How a four-helix minibinder fared against a Bacteroidales SRPBCC protein, variant by variant

The target is an SRPBCC family protein from Bacteroidales, and the sequence used here may be one domain of it. Proteins of this family typically fold around a hydrophobic cavity that can hold small ligands. The binder is a 90-residue chain of four helices.

Target sequence: MLNNELKIVSRIAKLHTPSTAIYRMISDFSFIDKINPPDDRVKIVGCDSDMCKIAIEGGGEFTMVIEERKENELVKFSSDSGSSFDFKLWIQLKEKVAYETYLRITLHATMNPLMKMVAQKPLTNFVETMVDKLEQRFSVNSSTYDSNYEA

Starting binder: DEEEFLDIVRSLKFFRIFLFLALMLYAIDDPDDDVISDIIDYIIELRRALRRLKRARSRRSRRRQIRRILRLMRRYSRRLDRALRRARRR

The target's site is largely greasy. Phe31, Ile54, Phe62, Phe87, Leu107 and Phe126 are among its hydrophobic residues, while charged groups such as Arg41, Asp86 and Lys133 offer polar partners. The binder's second helix, roughly residues 13 to 29, supplies most of the contacts, with helices 3 and 4 adding others. The structures are computer predictions, and so are the effects described, which were judged from the modelled interface; nothing was measured. Each variant was built on the current lead, the best design so far.

The first variant was E4R/I28L/D29K. In the starting binder, Glu4 only grazed the target's Asn112. Ile28, late in helix 2, lay against Met130, Lys133 and Leu134, and its backbone hydrogen-bonded to Arg137. Asp29 formed a salt bridge with Lys133. The variant was a poorer predicted binder, and the starting design stayed the lead. Leu28 picked up Met25 but lost Met130 and the Arg137 bond, while Arg4 and Lys29 held no steady contact. A lysine facing the target's Lys133 probably hurt, though the three replacements were not separated.

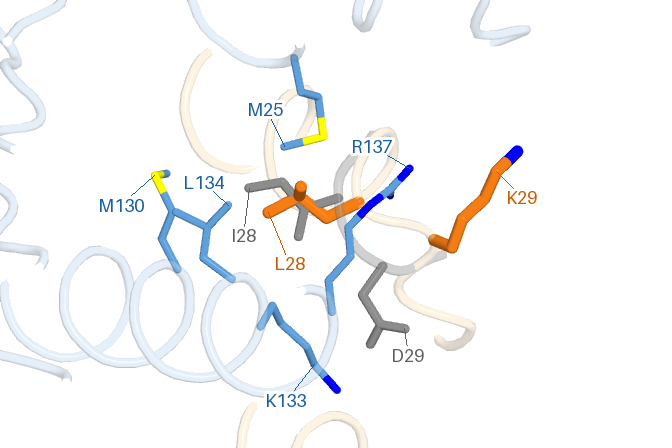
Close-up of I28L and D29K, old side chains gray, new ones orange and target residues blue, including Met25, Lys133 and Arg137. The close-ups each come from a single predicted structure, whose polar contacts are dashed; the text counts only contacts that most of the models share.

Next came R16M/Y26W/A27D, all in helix 2. Arg16 had rested on Phe62, Tyr26 on Ile35 and Pro38, and Ala27 on Phe31 and Ile32. This variant also ranked lower in the predictions and was set aside. Met16 gained Ile56 and Gly59, and Trp26 moved over to Thr129 and Lys133, but Asp27 touched nothing steadily. A negative charge beside two hydrophobic residues is a plausible cause, but the combination leaves it unproven.

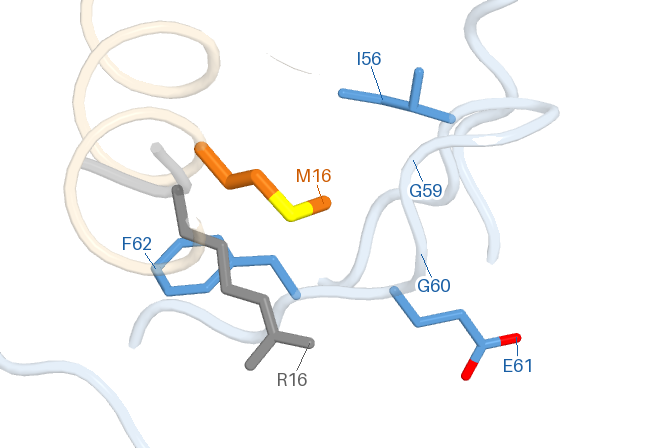
Close-up of R16M beside the target's Ile56, Gly59 and Phe62.

L21M/A22M/R90Y enlarged one small side chain and changed two others. Leu21 had packed against Leu89, Phe126 and Met130, Ala22 against Phe126, and Arg90, at the chain's end, had brushed Lys133. The result was a poorer predicted binder, so the lead did not change. Met21 kept its partners and added Val127, and Met22 still met Phe126, yet the binder's Val35 lost that same phenylalanine. Tyr90 made no steady contact. These contacts do not clearly explain the drop.

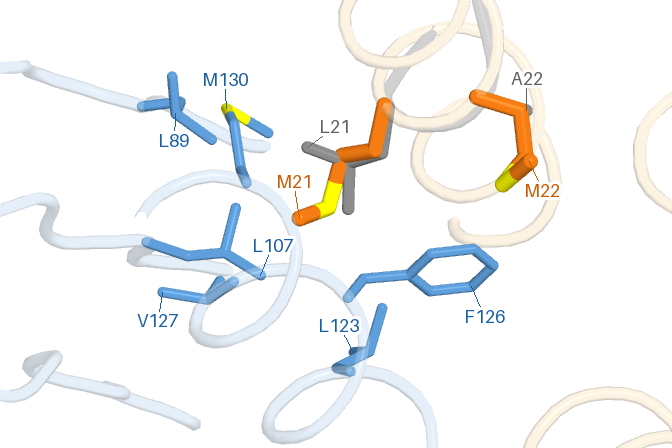
Close-up of L21M and A22M near the target's Leu89, Phe126, Val127 and Met130.

In L25Q/I43L/D81N, Leu25 had covered Thr129 and Lys133, Ile43 had just reached Ile56, and Asp81 had hydrogen-bonded to Asn125. Predicted binding came out about level, and the lead was kept. Gln25 touched Phe126, Thr129 and Met130, Leu43 behaved like its predecessor, and Asn81 kept the Asn125 bond while adding Lys121 and Pro122. With most contacts kept or exchanged, a level result is unsurprising.

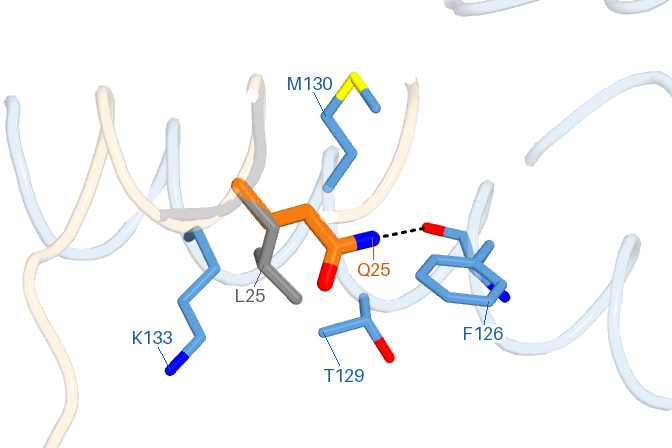
Close-up of L25Q with the target's Phe126, Thr129, Met130 and Lys133.

F20Y was a single replacement in the middle of helix 2, where Phe20 packed among Phe29, Met64, Phe77 and Phe87. It ranked about the same as the lead, which stood. Tyr20 hydrogen-bonded to the target's backbone at Cys52, Phe62, Thr63 and Met64, but gave up Phe29, Phe77 and Phe87. The polar gains may simply have offset the lost aromatic packing.

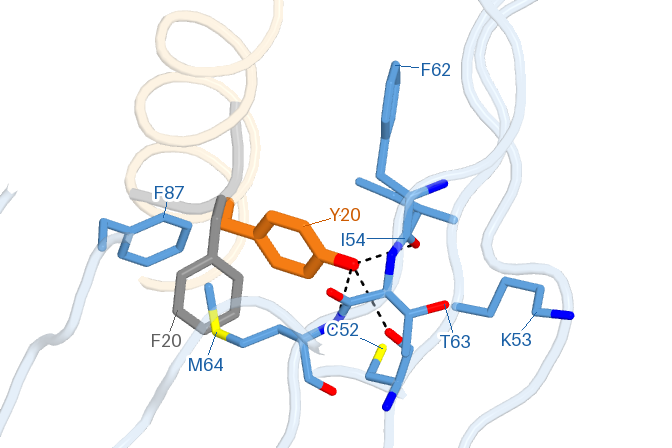
Close-up of F20Y with target residues including Cys52, Phe62, Thr63, Met64 and Phe87.

F20R put a charged side chain at the same position, again in place of Phe20 and its aromatic neighbors. This one was a better predicted binder and became the current lead. Arg20 packed on Phe62, Met64, Ser79 and Phe87 and hydrogen-bonded to the backbone of Thr63. Since Tyr20 also formed such bonds without a gain, hydrogen bonding alone cannot be the answer; arginine's long side chain, which kept Phe87 in reach, may have helped.

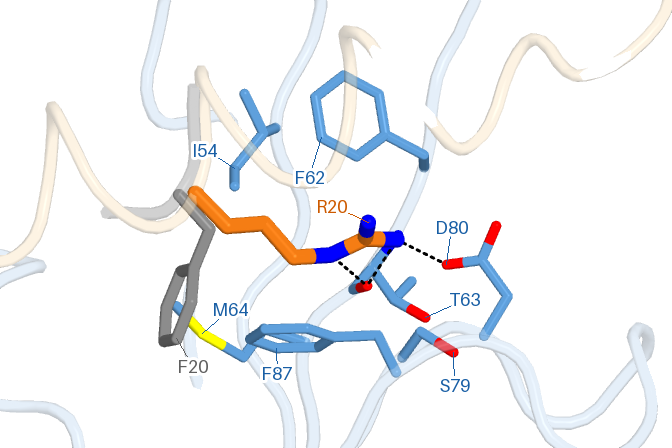
Close-up of F20R with target residues including Phe62, Thr63, Met64, Ser79 and Phe87.

I40T moved to helix 3, where Ile40 packed on the target's Arg41 and Ile56. The variant ranked lower, and Arg20 went forward without it. Thr40 touched Asp39, Arg41 and Val42 but lost Ile56, and the whole pose shifted. Threonine is more polar than isoleucine, which probably suits a spot beside Ile56 less well.

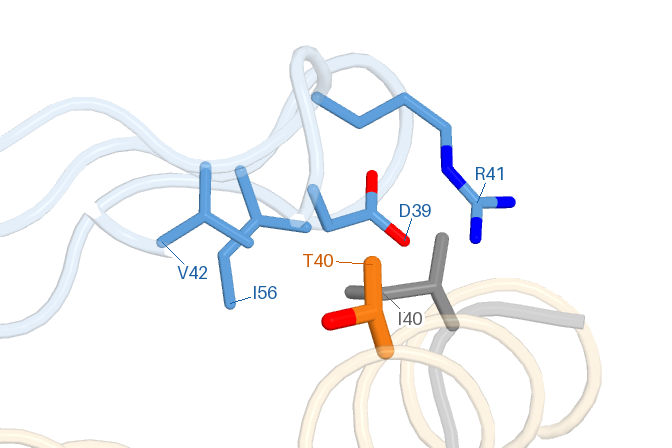
Close-up of I40T near the target's Asp39, Arg41, Val42 and Ile56.

I28V/I69V/D81V returned to position 28, where Ile28 lay on Met25, Met130, Lys133 and Leu134 and its backbone bonded to Arg137. Ile69 had no steady contact, and Asp81 hydrogen-bonded to Asn125. Together these replacements gave a better predicted binder, the new lead. The pose shifted: Val28 now met Phe31 and Ile32, Val69 just reached Met115, and Val81 packed on Pro122 and Asn125. The gain may owe as much to the shift as to any one side chain.

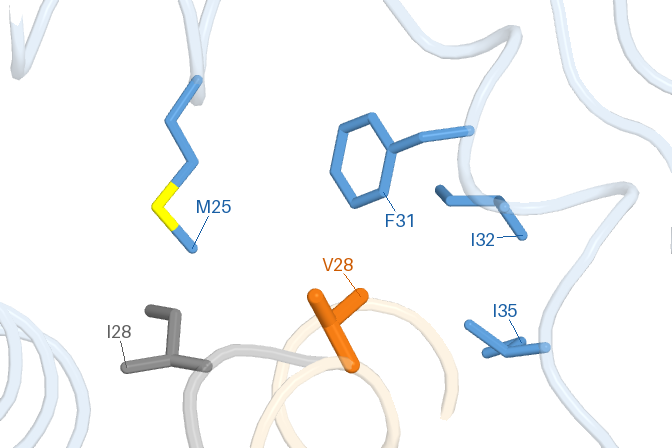
Close-up of I28V, with the old binder laid onto the new pose, beside the target's Met25, Phe31, Ile32 and Ile35.

M24L/I40T/R52E followed. Met24 packed on Ile32, Cys52, Ile54, Phe62 and Met64; Ile40 on Asp39, Arg41 and Val42; Arg52 on nothing steady. The variant was predicted to bind less well, and the lead remained. Leu24 lost Phe62 and gained Phe29, Thr40 kept all three partners, and Glu52 stayed free. Contacts alone do not account for the decline.

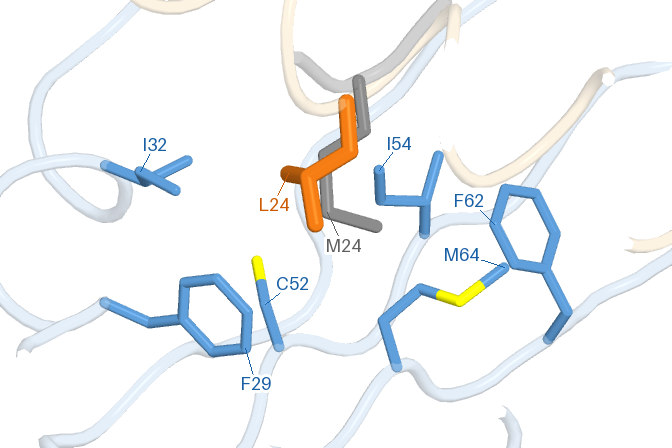
Close-up of M24L with the target's Phe29, Ile32, Cys52, Ile54, Phe62 and Met64.

F18L/I40M/R88I changed three regions. Phe18 reached Phe87, Leu107, Ala109, Met111 and Leu123; Ile40 held Asp39, Arg41 and Val42; and Arg88 formed a salt bridge with Asp132. Despite the loss of that bridge, the variant ranked higher and took over as lead. In a shifted pose, Leu18 packed on Phe126, Met40 on Arg41, Val42 and Ile56, and Ile88 on Thr129. Methionine's longer hydrophobic chain may help at position 40, but the three effects are entangled.

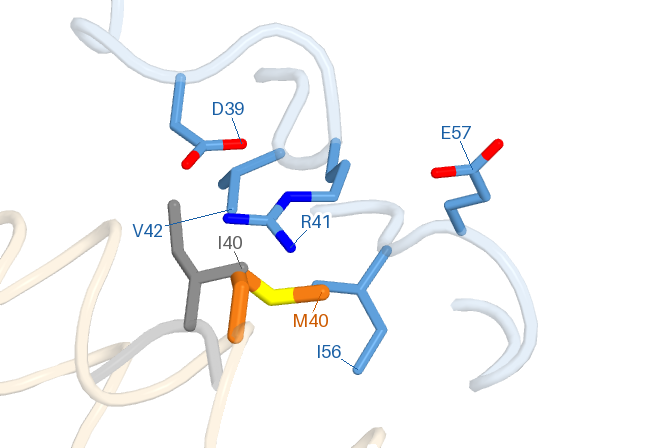
Close-up of I40M with target residues including Arg41, Val42 and Ile56.

M40A then tested that position alone, cutting back the side chain that covered Arg41, Val42 and Ile56. It was a far poorer predicted binder, and Met40 was retained. Ala40 only grazed the same three residues, and the binder's Lys13 lost a hydrogen bond to the backbone of Thr110. The likeliest reason is lost hydrophobic bulk.

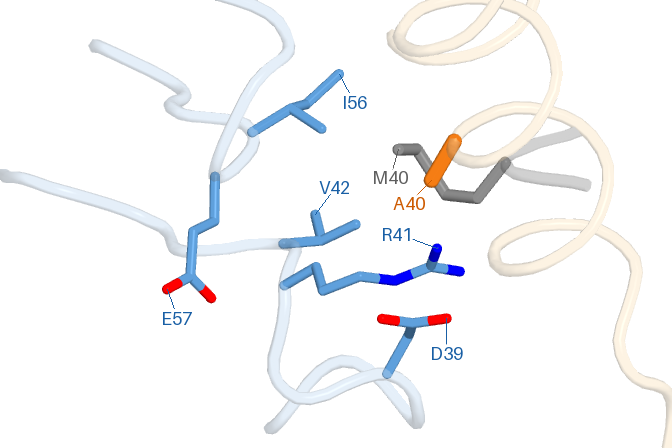
Close-up of M40A with target residues including Arg41, Val42 and Ile56.

In L21I/D33V/L70V, Leu21 packed on Phe87, Leu107 and Phe126, Asp33 on Pro38, and Leu70 barely met Leu114 and Val118. Predicted binding was essentially unchanged, so the lead stood. Ile21 exchanged Leu107 for Leu89, Val33 stayed on Pro38, and Val70 lost its slight contacts. Leucine and isoleucine are alike in size and greasiness, in keeping with the even result.

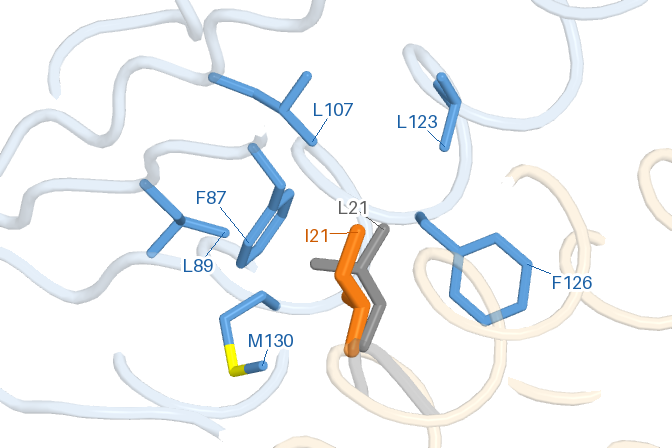
Close-up of L21I with target residues including Phe87, Leu89, Leu107 and Phe126.

R47Y replaced an arginine in helix 3 whose side chain hydrogen-bonded to the backbone of Gly58. The variant ranked far lower and was dropped. Tyr47 packed on Ile56 and Gly59 without that bond, and at the other end of the interface Asp1 and Phe5 lost their contacts with Asn112, Leu114 and Met115. Losing arginine's polar contact probably mattered, though the distant losses may have contributed.

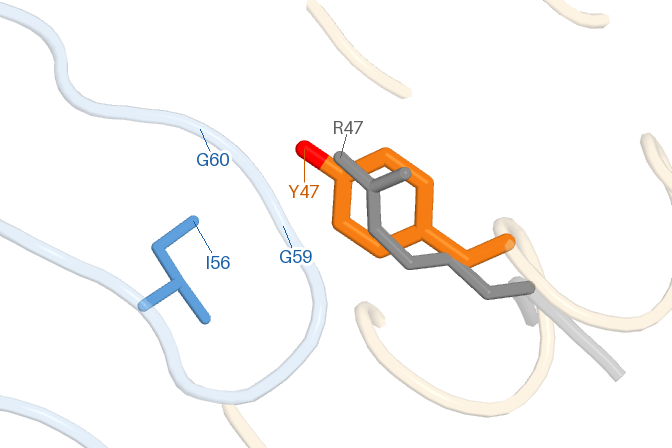
Close-up of R47Y, with the old binder laid onto the new pose, beside the target's Ile56, Gly59 and Gly60.

K13R kept the positive charge at the start of helix 2, where Lys13 bridged to Asp86 and hydrogen-bonded to Thr110. It ranked level with the lead, which was not replaced. Arg13 kept the salt bridge but lost the Thr110 bonds, which suggests that the charge pairing matters more here.

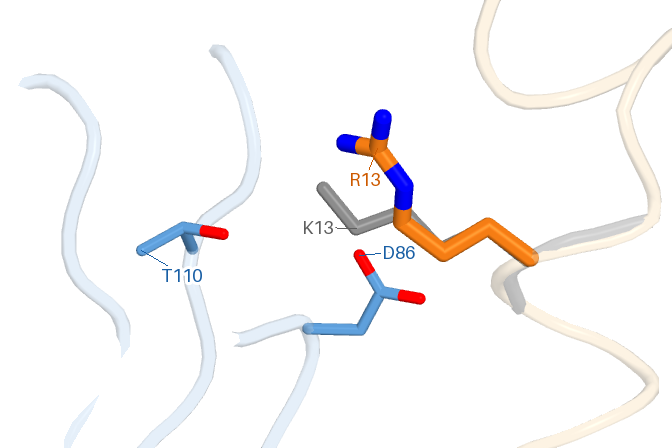
Close-up of K13R with the target's Asp86 and Thr110.

D30G altered the loop after helix 2, where Asp30 had no steady contact. Gly30 had none either, and the predicted ranking hardly moved, as expected for a residue facing away from the target. The lead was unchanged.

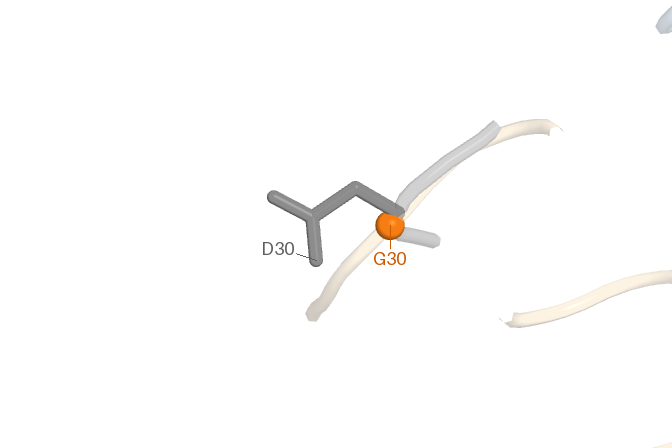
Close-up of D30G, with no target residue close enough to be drawn.

The best design overall was therefore the F18L/I40M/R88I variant, which also carries F20R and I28V/I69V/D81V. It ranked far higher than the starting binder in the predictions.

Final binder: DEEEFLDIVRSLKFFRILLRLALMLYAVDDPDDDVISDIMDYIIELRRALRRLKRARSRRSRRRQIRRVLRLMRRYSRRLVRALRRAIRR

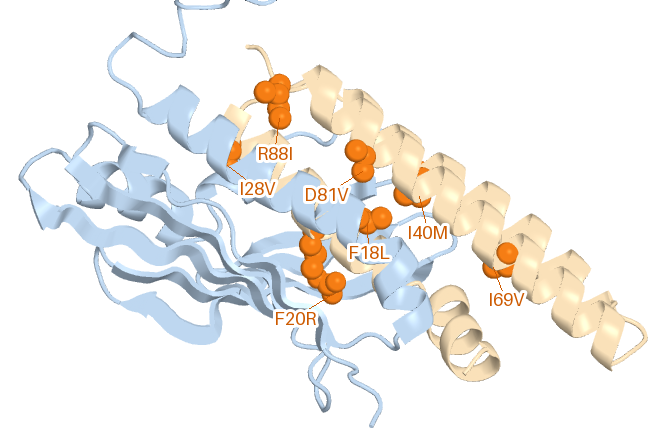
The whole final complex, target pale blue and binder pale orange, with side chains that differ from the start as orange spheres.

What the predictions favor is a mostly hydrophobic second helix laid along the greasy site, with polar groups at chosen points. Position 40 calls for a long hydrophobic side chain against Arg41, Val42 and Ile56: alanine was much worse, and threonine did poorly both alone and in company. Position 47 favors arginine, which reaches the backbone of Gly58; tyrosine is best avoided. At position 20, arginine outranked phenylalanine, while tyrosine only matched it. Position 21 accepts leucine or isoleucine, and position 13 either lysine or arginine opposite Asp86. Other lessons are less certain because edits came together: keep an acid at 29 to face Lys133, keep 27 small and uncharged near Phe31 and Ile32, and treat valine at 28 and leucine at 18 as promising, not proven. Position 30 appears free to vary.